The target is a redox-active protein from an unclassified Porphyromonas.

Target sequence: MASTFFHNASNNWNCAQSVHKSQQELTGLTDDDIELIYRSKGGGRAEGGMCGAIYAASSLINAEHSAQLIETFRQRAGGLTCAELKGKYNRPCSALVDMAQEILLATQATLNEENR

Starting antibody Fv, numbered sequentially along each chain: VH: QVQLVQSGGEVKKPGASVKVSCKASGYTATYSAISWVRQAPGQGLEWMGWILLIDGKTNYEQKFQGRVTMTTDTSTGTAYMELRSLTSDDTAVYYCARSKFVYLPGLLPTGMDVWGQGTTVTVSS VL: DIQLTQSPDSLAVSLGERATINCKSSQSLLNSAAGLNGLAWYQQKPGQPPKLLIYWASNRASGVPDRFSGSGSGTDFTLTISSLQAEDVAVYYCQQYFSESFTFGGGTKVDIK

A model of the two together, with the target as the first chain:
Amino acid sequence: MASTFFHNASNNWNCAQSVHKSQQELTGLTDDDIELIYRSKGGGRAEGGMCGAIYAASSLINAEHSAQLIETFRQRAGGLTCAELKGKYNRPCSALVDMAQEILLATQATLNEENR
Amino acid sequence: QVQLVQSGGEVKKPGASVKVSCKASGYTATYSAISWVRQAPGQGLEWMGWILLIDGKTNYEQKFQGRVTMTTDTSTGTAYMELRSLTSDDTAVYYCARSKFVYLPGLLPTGMDVWGQGTTVTVSS
Amino acid sequence: DIQLTQSPDSLAVSLGERATINCKSSQSLLNSAAGLNGLAWYQQKPGQPPKLLIYWASNRASGVPDRFSGSGSGTDFTLTISSLQAEDVAVYYCQQYFSESFTFGGGTKVDIK
Repeated sequence: MASTFFHNASNNWNCAQSVHKSQQELTGLTDDDIELIYRSKGGGRAEGGMCGAIYAASSLINAEHSAQLIETFRQRAGGLTCAELKGKYNRPCSALVDMAQEILLATQATLNEENR
Repeated sequence: QVQLVQSGGEVKKPGASVKVSCKASGYTATYSAISWVRQAPGQGLEWMGWILLIDGKTNYEQKFQGRVTMTTDTSTGTAYMELRSLTSDDTAVYYCARSKFVYLPGLLPTGMDVWGQGTTVTVSS
Repeated sequence: DIQLTQSPDSLAVSLGERATINCKSSQSLLNSAAGLNGLAWYQQKPGQPPKLLIYWASNRASGVPDRFSGSGSGTDFTLTISSLQAEDVAVYYCQQYFSESFTFGGGTKVDIK
């Protein structure tokens, strides 16, 4: 579960970093790489105020398929921005992180089947 | 722990082609690019292009466009670089090197942290 | 096409002294989406492949001694060896990965004076 990395004692990682850590075997990015690239993508700081969890998940999907992944998240979560998700729907960040990971894994599985 | 092991050196005549292999030993992350970099005797490093392991997308340096083909065999974890229409100017050591990448939103690669041992290609008549 | 100009082409430094190598880019290497400069430094010893020293302009790769440091942003970058050791005799290259088409600098040969 990506949420196990969220605000853990070792790294105090944000939503974006937590999603990316969960995919570390696929990316090969070090903990330092994740810190450098995704520290600024939590707390509504991603472009357009986007939720860091879905922002990080989308960065593992090419442009052709990332829009569909983002729309799936929007429909399931009820919004895309931190303001919408925390302010309007009071969704906990750990649930958003795990939701983004679930959608990412399903998208990756579909793409792996298409690339066979 | 990841190592890139390249095929052995080759001697070629002008006009021939060469195909160099680069096999990853150990785990290679799916979000990896393999670059090919050559070095003529006494010269600096020259980037030739890369290939993404995830989907086989390539990007070739303009100088080599039309003469180079980069491919992968995902079943064996092997990347290949074929250089055609060889001249004596192509005499060099050819390296493969791994970088990692994400989409943010275009391609965001990293530095090349794993290098093959190099393959010497000599083009002489 | 991004050009990288290294200076000097070669330098000789006494053991234990500071070596400074510069790399200048024809355009900014700052990736605004990541907030990081797409620049790396490599060390190459004779008969060996290059070895990554510094990535993202200032981050030491694993296993690289603290005497190696990178600095700079935008178009001007520096590799510093704070106290040159005998094993540091090599050619050093900068490389940009800001663009999808990578470019190397011409190299700087470092020798002991």

All structures and outcomes are computed rather than measured, with each effect judged by comparing predicted interfaces.

## Candidate 1

What does heavy A29Q/Y103H do, given that Ala29 rests on target Thr27, while Tyr103 lies along target Ser59 to Asn62 and shares a backbone hydrogen bond with Ser59?

Predicted affinity is far lower than for the parent, here the starting design. No reliable binding pose emerges, so neither mutation can be singled out.

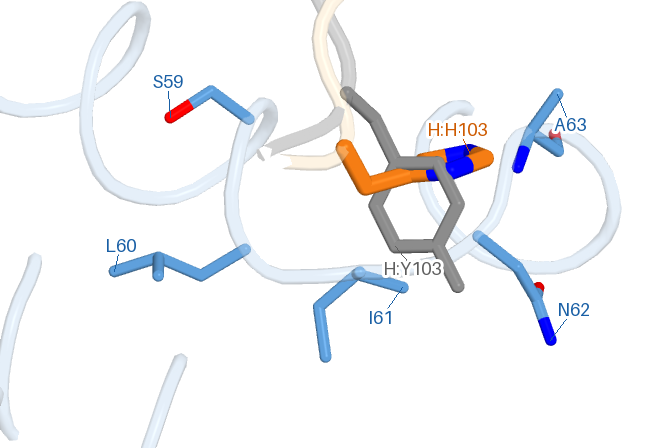
Heavy Y103H beside target Ser59 to Ala63, with the old side chain gray, the new one orange and the target residues blue. In every panel, a dashed line is a polar contact in that particular model; some don't hold up in repeat predictions, and the text doesn't count them.

## Candidate 2

How does heavy T30S/I54V/Y103W fare, when Thr30 bonds backbone to backbone with target Leu26, Ile54 grazes target Asn115, and Tyr103 covers target Ser59 to Asn62?

The calculation disfavors it. Both backbone bonds survive, but heavy Trp103 does not pack against target Ser59, and heavy Tyr31 loses its hydrogen bond to target Gln108. The larger ring may fit less well, though the other mutations could contribute.

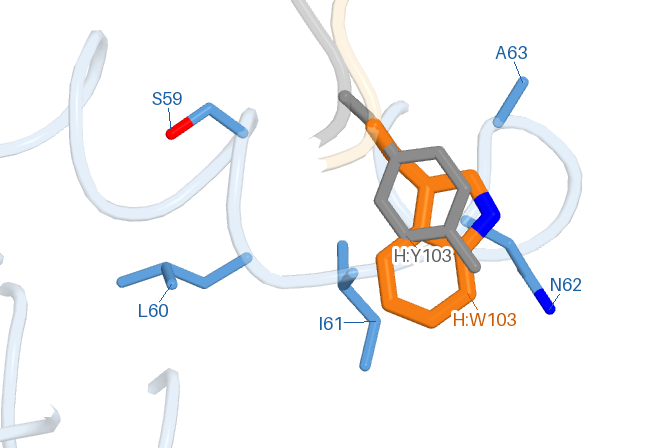
Heavy Y103W with target Ser59 to Ala63.

## Candidate 3

Heavy Tyr31 nestles against target Leu26, Thr27 and Leu60, hydrogen bonding to Leu26, Leu60 and Gln108. What if heavy A29H/Y31S/Y103M replaces it, along with Ala29 on target Thr27 and Tyr103 by target Ser59?

This is expected to reduce affinity sharply. The complex cannot be modelled with confidence, plausibly because two broad aromatic surfaces disappear together.

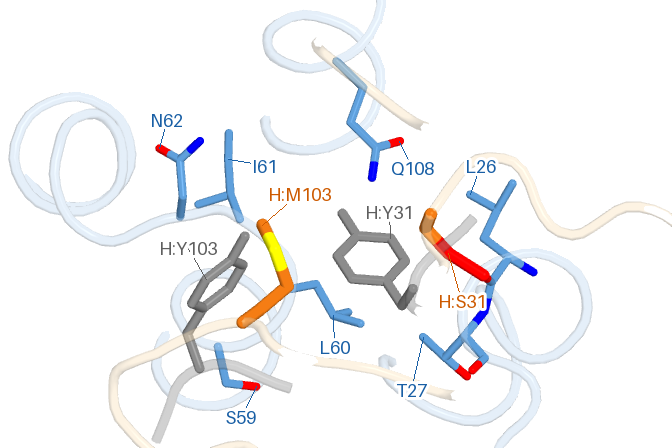
Heavy Y31S/Y103M with target Leu26, Thr27, Ser59 to Asn62 and Gln108.

## Candidate 4

Heavy Asp55 skims target Asn62, heavy Lys100 contacts target Gly28 and Leu29 and forms a salt bridge with Asp33, and light Leu36 meets target Leu36 and Ile37. What follows from heavy D55N/K100N with light L36P?

Predicted affinity is much lower, and the pose is uncertain. Proline could distort the light-chain loop, while asparagine may be too short to replace the lysine's contacts.

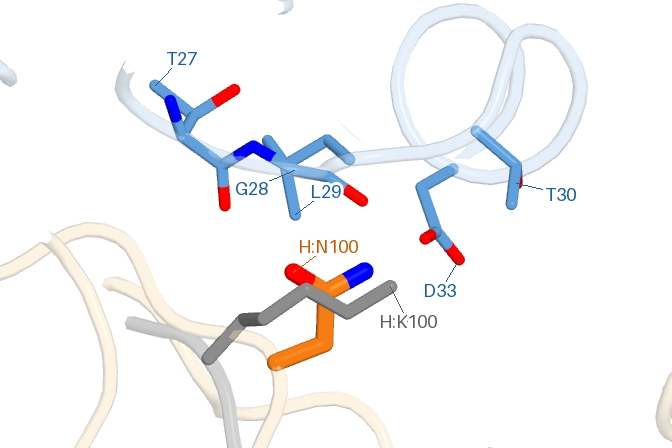
Heavy K100N, overlaid on the parent's pose, with target Thr27 to Thr30 and Asp33.

## Candidate 5

Heavy Tyr27 leans on target Glu25 and bonds to its backbone, while heavy Thr30 bonds to the backbone of target Leu26. What is the effect of heavy Y27F/T30N?

Predicted affinity is about the same, and the parent is kept. Phe27 makes no lasting contact, and Asn30 sits against target Leu26 without the hydrogen bond. Both bonds therefore seem dispensable, unless the new packing offsets their loss.

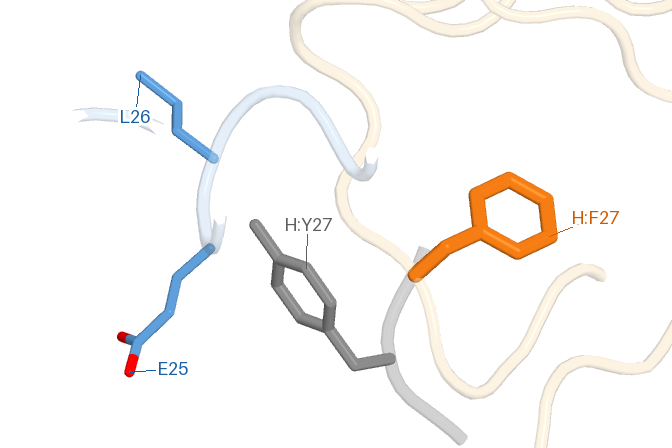
Heavy Y27F near target Glu25 and Leu26.

## Candidate 6

Heavy Tyr31 and Tyr103 both contact target Leu60, and light Tyr55 brushes target Asp32, Asp33 and Leu36. How does heavy Y31N/Y103F with light Y55F compare?

It is strongly disfavored by the calculation, which finds no dependable pose. Each phenylalanine removes only a hydroxyl, so losing the ring at heavy position 31 is a reasonable suspect, though an unproven one.

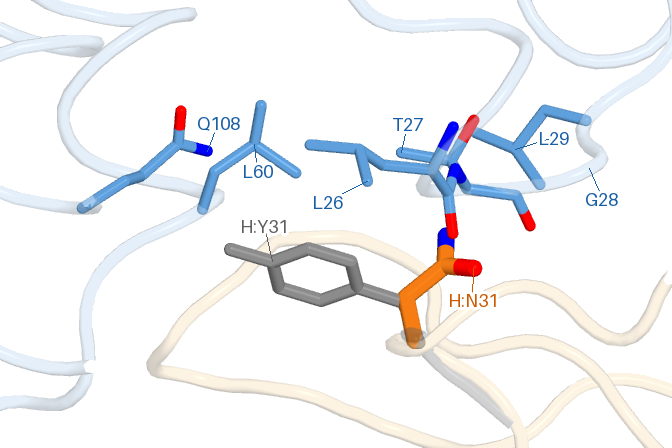
Heavy Y31N, placed on the parent's pose, with target Leu26 to Leu29, Leu60 and Gln108.

## Candidate 7

What about heavy Y31W/K100N/Y103S, which replaces the residues touching target Leu26, Asp33 and Ser59, respectively?

A large reduction in affinity is expected. There is no trustworthy structure to inspect, but enlarging one major contact residue while shortening two others probably spoils the fit.

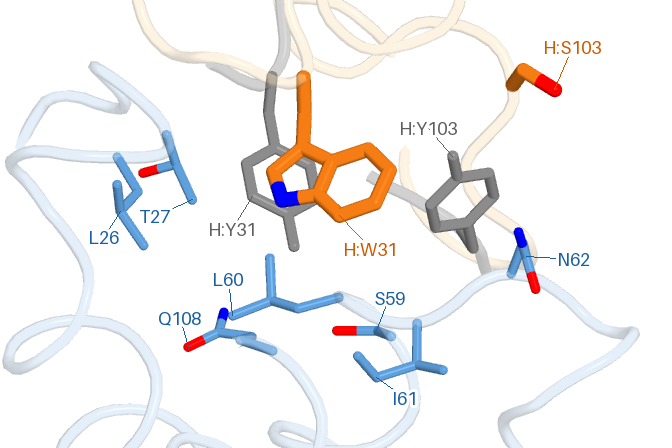
Heavy Y31W/Y103S, overlaid on the parent's pose, with target Leu26, Thr27, Ser59 to Asn62 and Gln108.

## Candidate 8

Heavy Tyr103 spans target Ser59 to Asn62, and light Asn59 touches target Leu36. What happens with heavy Y103T and light N59I?

Predicted affinity falls far below the parent's, and the binding mode is unresolved. Threonine probably cannot cover the stretch that tyrosine does, although the light-chain mutation may also matter.

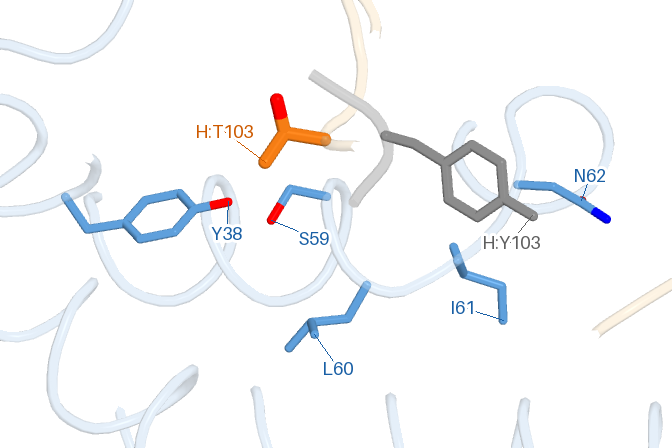
Heavy Y103T with target Tyr38 and Ser59 to Asn62.

## Candidate 9

Heavy Lys100 bonds to the backbone of target Gly28, contacts Leu29 and pairs with Asp33, whereas light Phe98 has no stable target contact. What comes of heavy K100H with light F98L?

The pair is expected to enhance affinity and becomes the parent. His100 bonds to the backbone of target Thr27 and rests on Gly28, so the salt bridge appears unnecessary. A compact polar ring may suit this exposed loop backbone. Light Leu98 makes no consistent contact but could act indirectly.

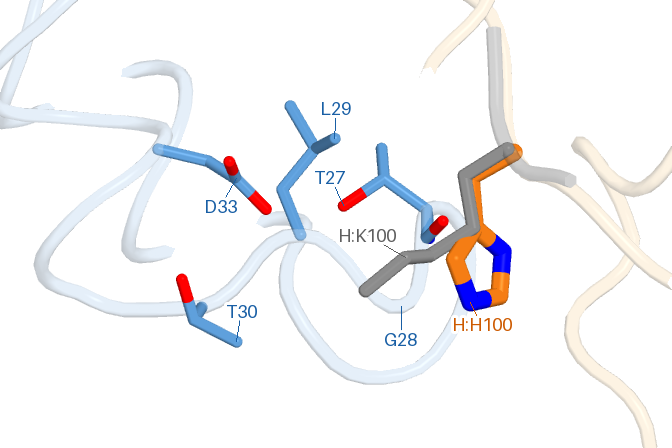
Heavy K100H with target Thr27 to Thr30 and Asp33.

## Candidate 10

Heavy Ala29 sits on target Thr27, heavy Gly111 has no regular target partner, and light Ala34 just reaches target Leu36. How does heavy A29S/G111A with light A34L perform?

Predicted affinity is lower, so the parent stays. Heavy Ser29 bonds to the backbones of target Leu26 and Thr27, and light Leu34 meets target Ile37. However, heavy Thr30 and Tyr31 lose their backbone bonds to target Leu26, and Tyr31 its bond to target Gln108. Adding a methyl group at heavy position 111 might also strain the loop.

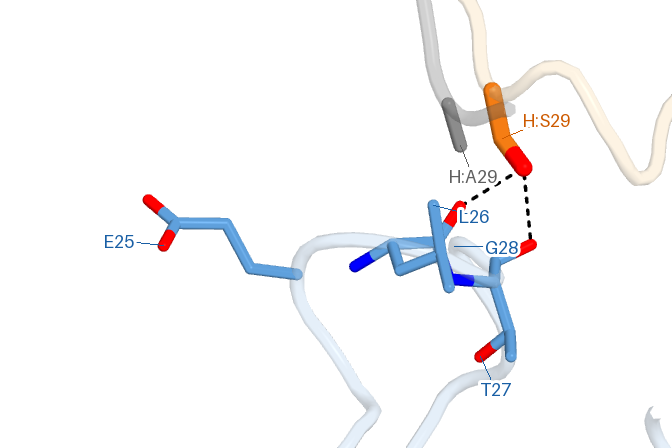
Heavy A29S beside target Glu25 to Gly28.

## Candidate 11

Heavy Leu108 and light Leu36 both press on target Ile37, the latter also on target Leu36. What if they change through heavy L108S and light L36Y?

The calculation heavily disfavors this and yields no convincing pose. Serine offers little nonpolar surface and tyrosine may be too bulky, so either could mismatch this aliphatic patch of helix.

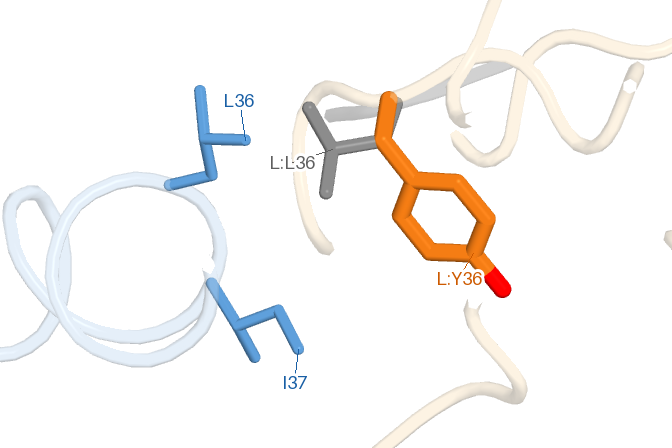
Light L36Y, superimposed on the parent's pose, with target Leu36 and Ile37.

## Candidate 12

Heavy Tyr27 contacts target Glu25, while the backbones of heavy Ile54 and light Ala33 bond to target Asn115 and Lys41, respectively. Where does heavy Y27D/I54V with light A33K lead?

Predicted affinity is far lower. Light Lys33 keeps the backbone bond and adds a salt bridge to target Glu47, but heavy Asp27 disengages and Val54 only grazes target Asn115. Since candidate 5 tolerates losing the contact with target Glu25, repulsion between that residue and the aspartate is one possible explanation.

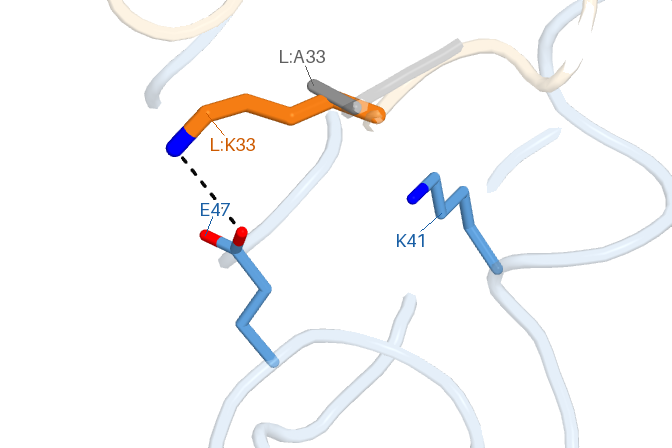
Light A33K with target Lys41 and Glu47.

## Candidate 13

What does heavy Y31E/V102E/L108R do, when Tyr31 lies against target Leu26 and Leu60, Val102 lightly touches target residues including Leu29 and Tyr38, and Leu108 rests on target Ile37?

It is expected to reduce affinity greatly, and no clear pose remains. Burying charges against largely nonpolar surfaces probably strips them of water with little compensation.

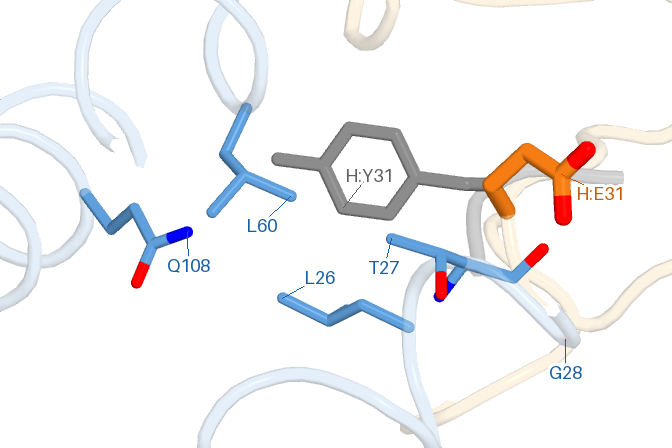
Heavy Y31E with target Leu26 to Gly28, Leu60 and Gln108.

## Candidate 14

Heavy Thr30 shares a backbone bond with target Leu26, and light Leu36 contacts target Leu36 and Ile37. How do heavy T30D and light L36R fare together?

They are strongly disfavored by the calculation, which cannot place the antibody reliably. Arginine seems a poor partner for the hydrophobic patch, and aspartate may be unwelcome near target Glu25.

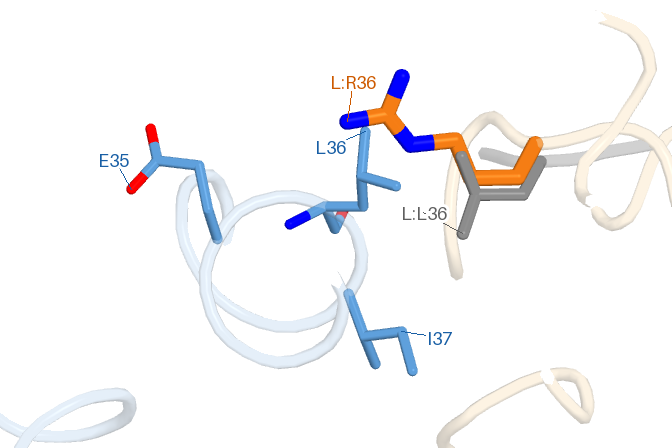
Light L36R, overlaid on the parent's pose, with target Glu35 to Ile37.

## Candidate 15

Heavy Ala29 touches target Thr27, heavy Pro109 has no persistent target contact, and light Ala34 skims target Leu36. What results from heavy A29S/P109F with light A34L?

Predicted affinity is higher, making this the parent. As in candidate 10, heavy Ser29 bonds to target Leu26 and Thr27, light Leu34 meets target Ile37, and the same bonds from heavy Thr30 and Tyr31 disappear. Heavy Leu104 gains a backbone bond to target Tyr38 and packing against Ser58 and Ser59.

The two candidates differ only in carrying heavy P109F or G111A, so that choice separates their outcomes. Phe109 makes no steady contact itself and may instead reshape the loop that holds Leu104.

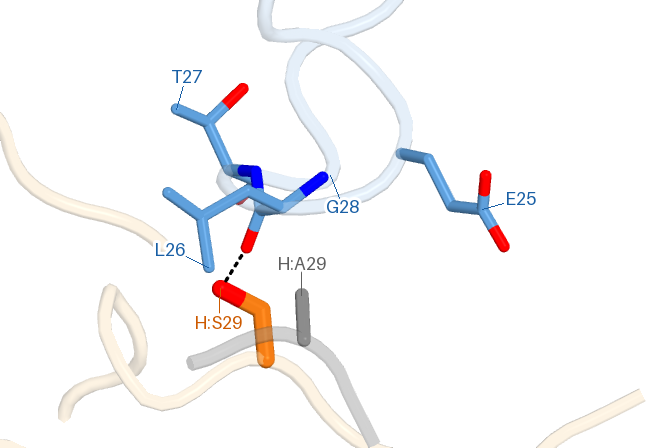
Heavy A29S with target Glu25 to Gly28.

## Candidate 16

Heavy Tyr31 covers target Leu26, Thr27 and Leu60 and bonds to the Leu60 backbone, heavy Leu108 meets target Ile37, and light Tyr55 brushes target Asp32, Asp33 and Leu36. What does heavy Y31L/L108I with light Y55L bring?

Affinity is predicted to be much lower. Heavy Leu31 keeps the packing partners and regains a backbone bond to target Leu26, but lacks the bond to Leu60. Heavy Ile108 loses hold of target Ile37, and heavy Ser29 and Leu104 lose their bonds to target Leu26 and Tyr38, respectively. Shape and hydrogen bonding seem to matter beyond hydrophobicity alone.

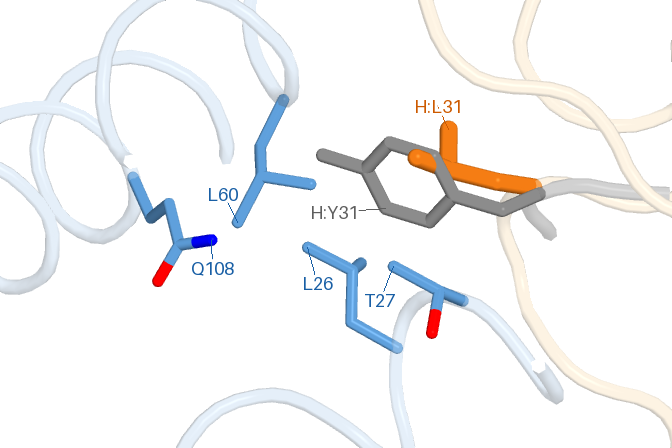
Heavy Y31L with target Leu26, Thr27, Leu60 and Gln108.

## The resulting design

Which design comes out best?

Candidate 15 does, with predicted affinity far above that of the starting design. It carries heavy A29S/K100H/P109F and light A34L/F98L.

Its sequence: VH: QVQLVQSGGEVKKPGASVKVSCKASGYTSTYSAISWVRQAPGQGLEWMGWILLIDGKTNYEQKFQGRVTMTTDTSTGTAYMELRSLTSDDTAVYYCARSHFVYLPGLLFTGMDVWGQGTTVTVSS VL: DIQLTQSPDSLAVSLGERATINCKSSQSLLNSALGLNGLAWYQQKPGQPPKLLIYWASNRASGVPDRFSGSGSGTDFTLTISSLQAEDVAVYYCQQYLSESFTFGGGTKVDIK

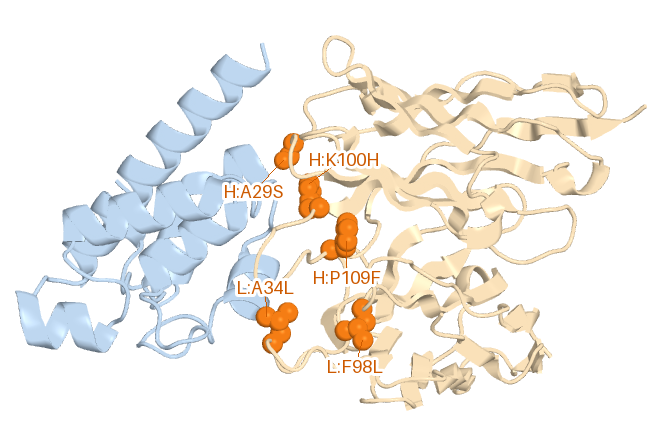
The final complex, with the target pale blue, the antibody pale orange and the side chains that differ from the start as orange spheres.

What does this target want from a binder?

The predictions favor tyrosines at heavy positions 31 and 103, covering target Leu26, Thr27 and Ser59 to Asn62. Every candidate replacing either is disfavored, though always alongside other mutations. The target backbone at Leu26 and Thr27 appears to suit compact hydrogen-bonding side chains such as heavy Ser29 and His100. Elsewhere the modelled interface is largely nonpolar: heavy Leu104 lies against target Tyr55, while heavy Leu108 and light Leu34, Leu36 and Trp56 gather around target Leu36 and Ile37. Heavy Phe109 and light Leu98 may give indirect support.

The predictions argue against putting charges on these nonpolar patches, shrinking their partners, or adding acidic residues near target Glu25. They also suggest judging a salt bridge in context, since a favored candidate loses one and a disfavored candidate gains one.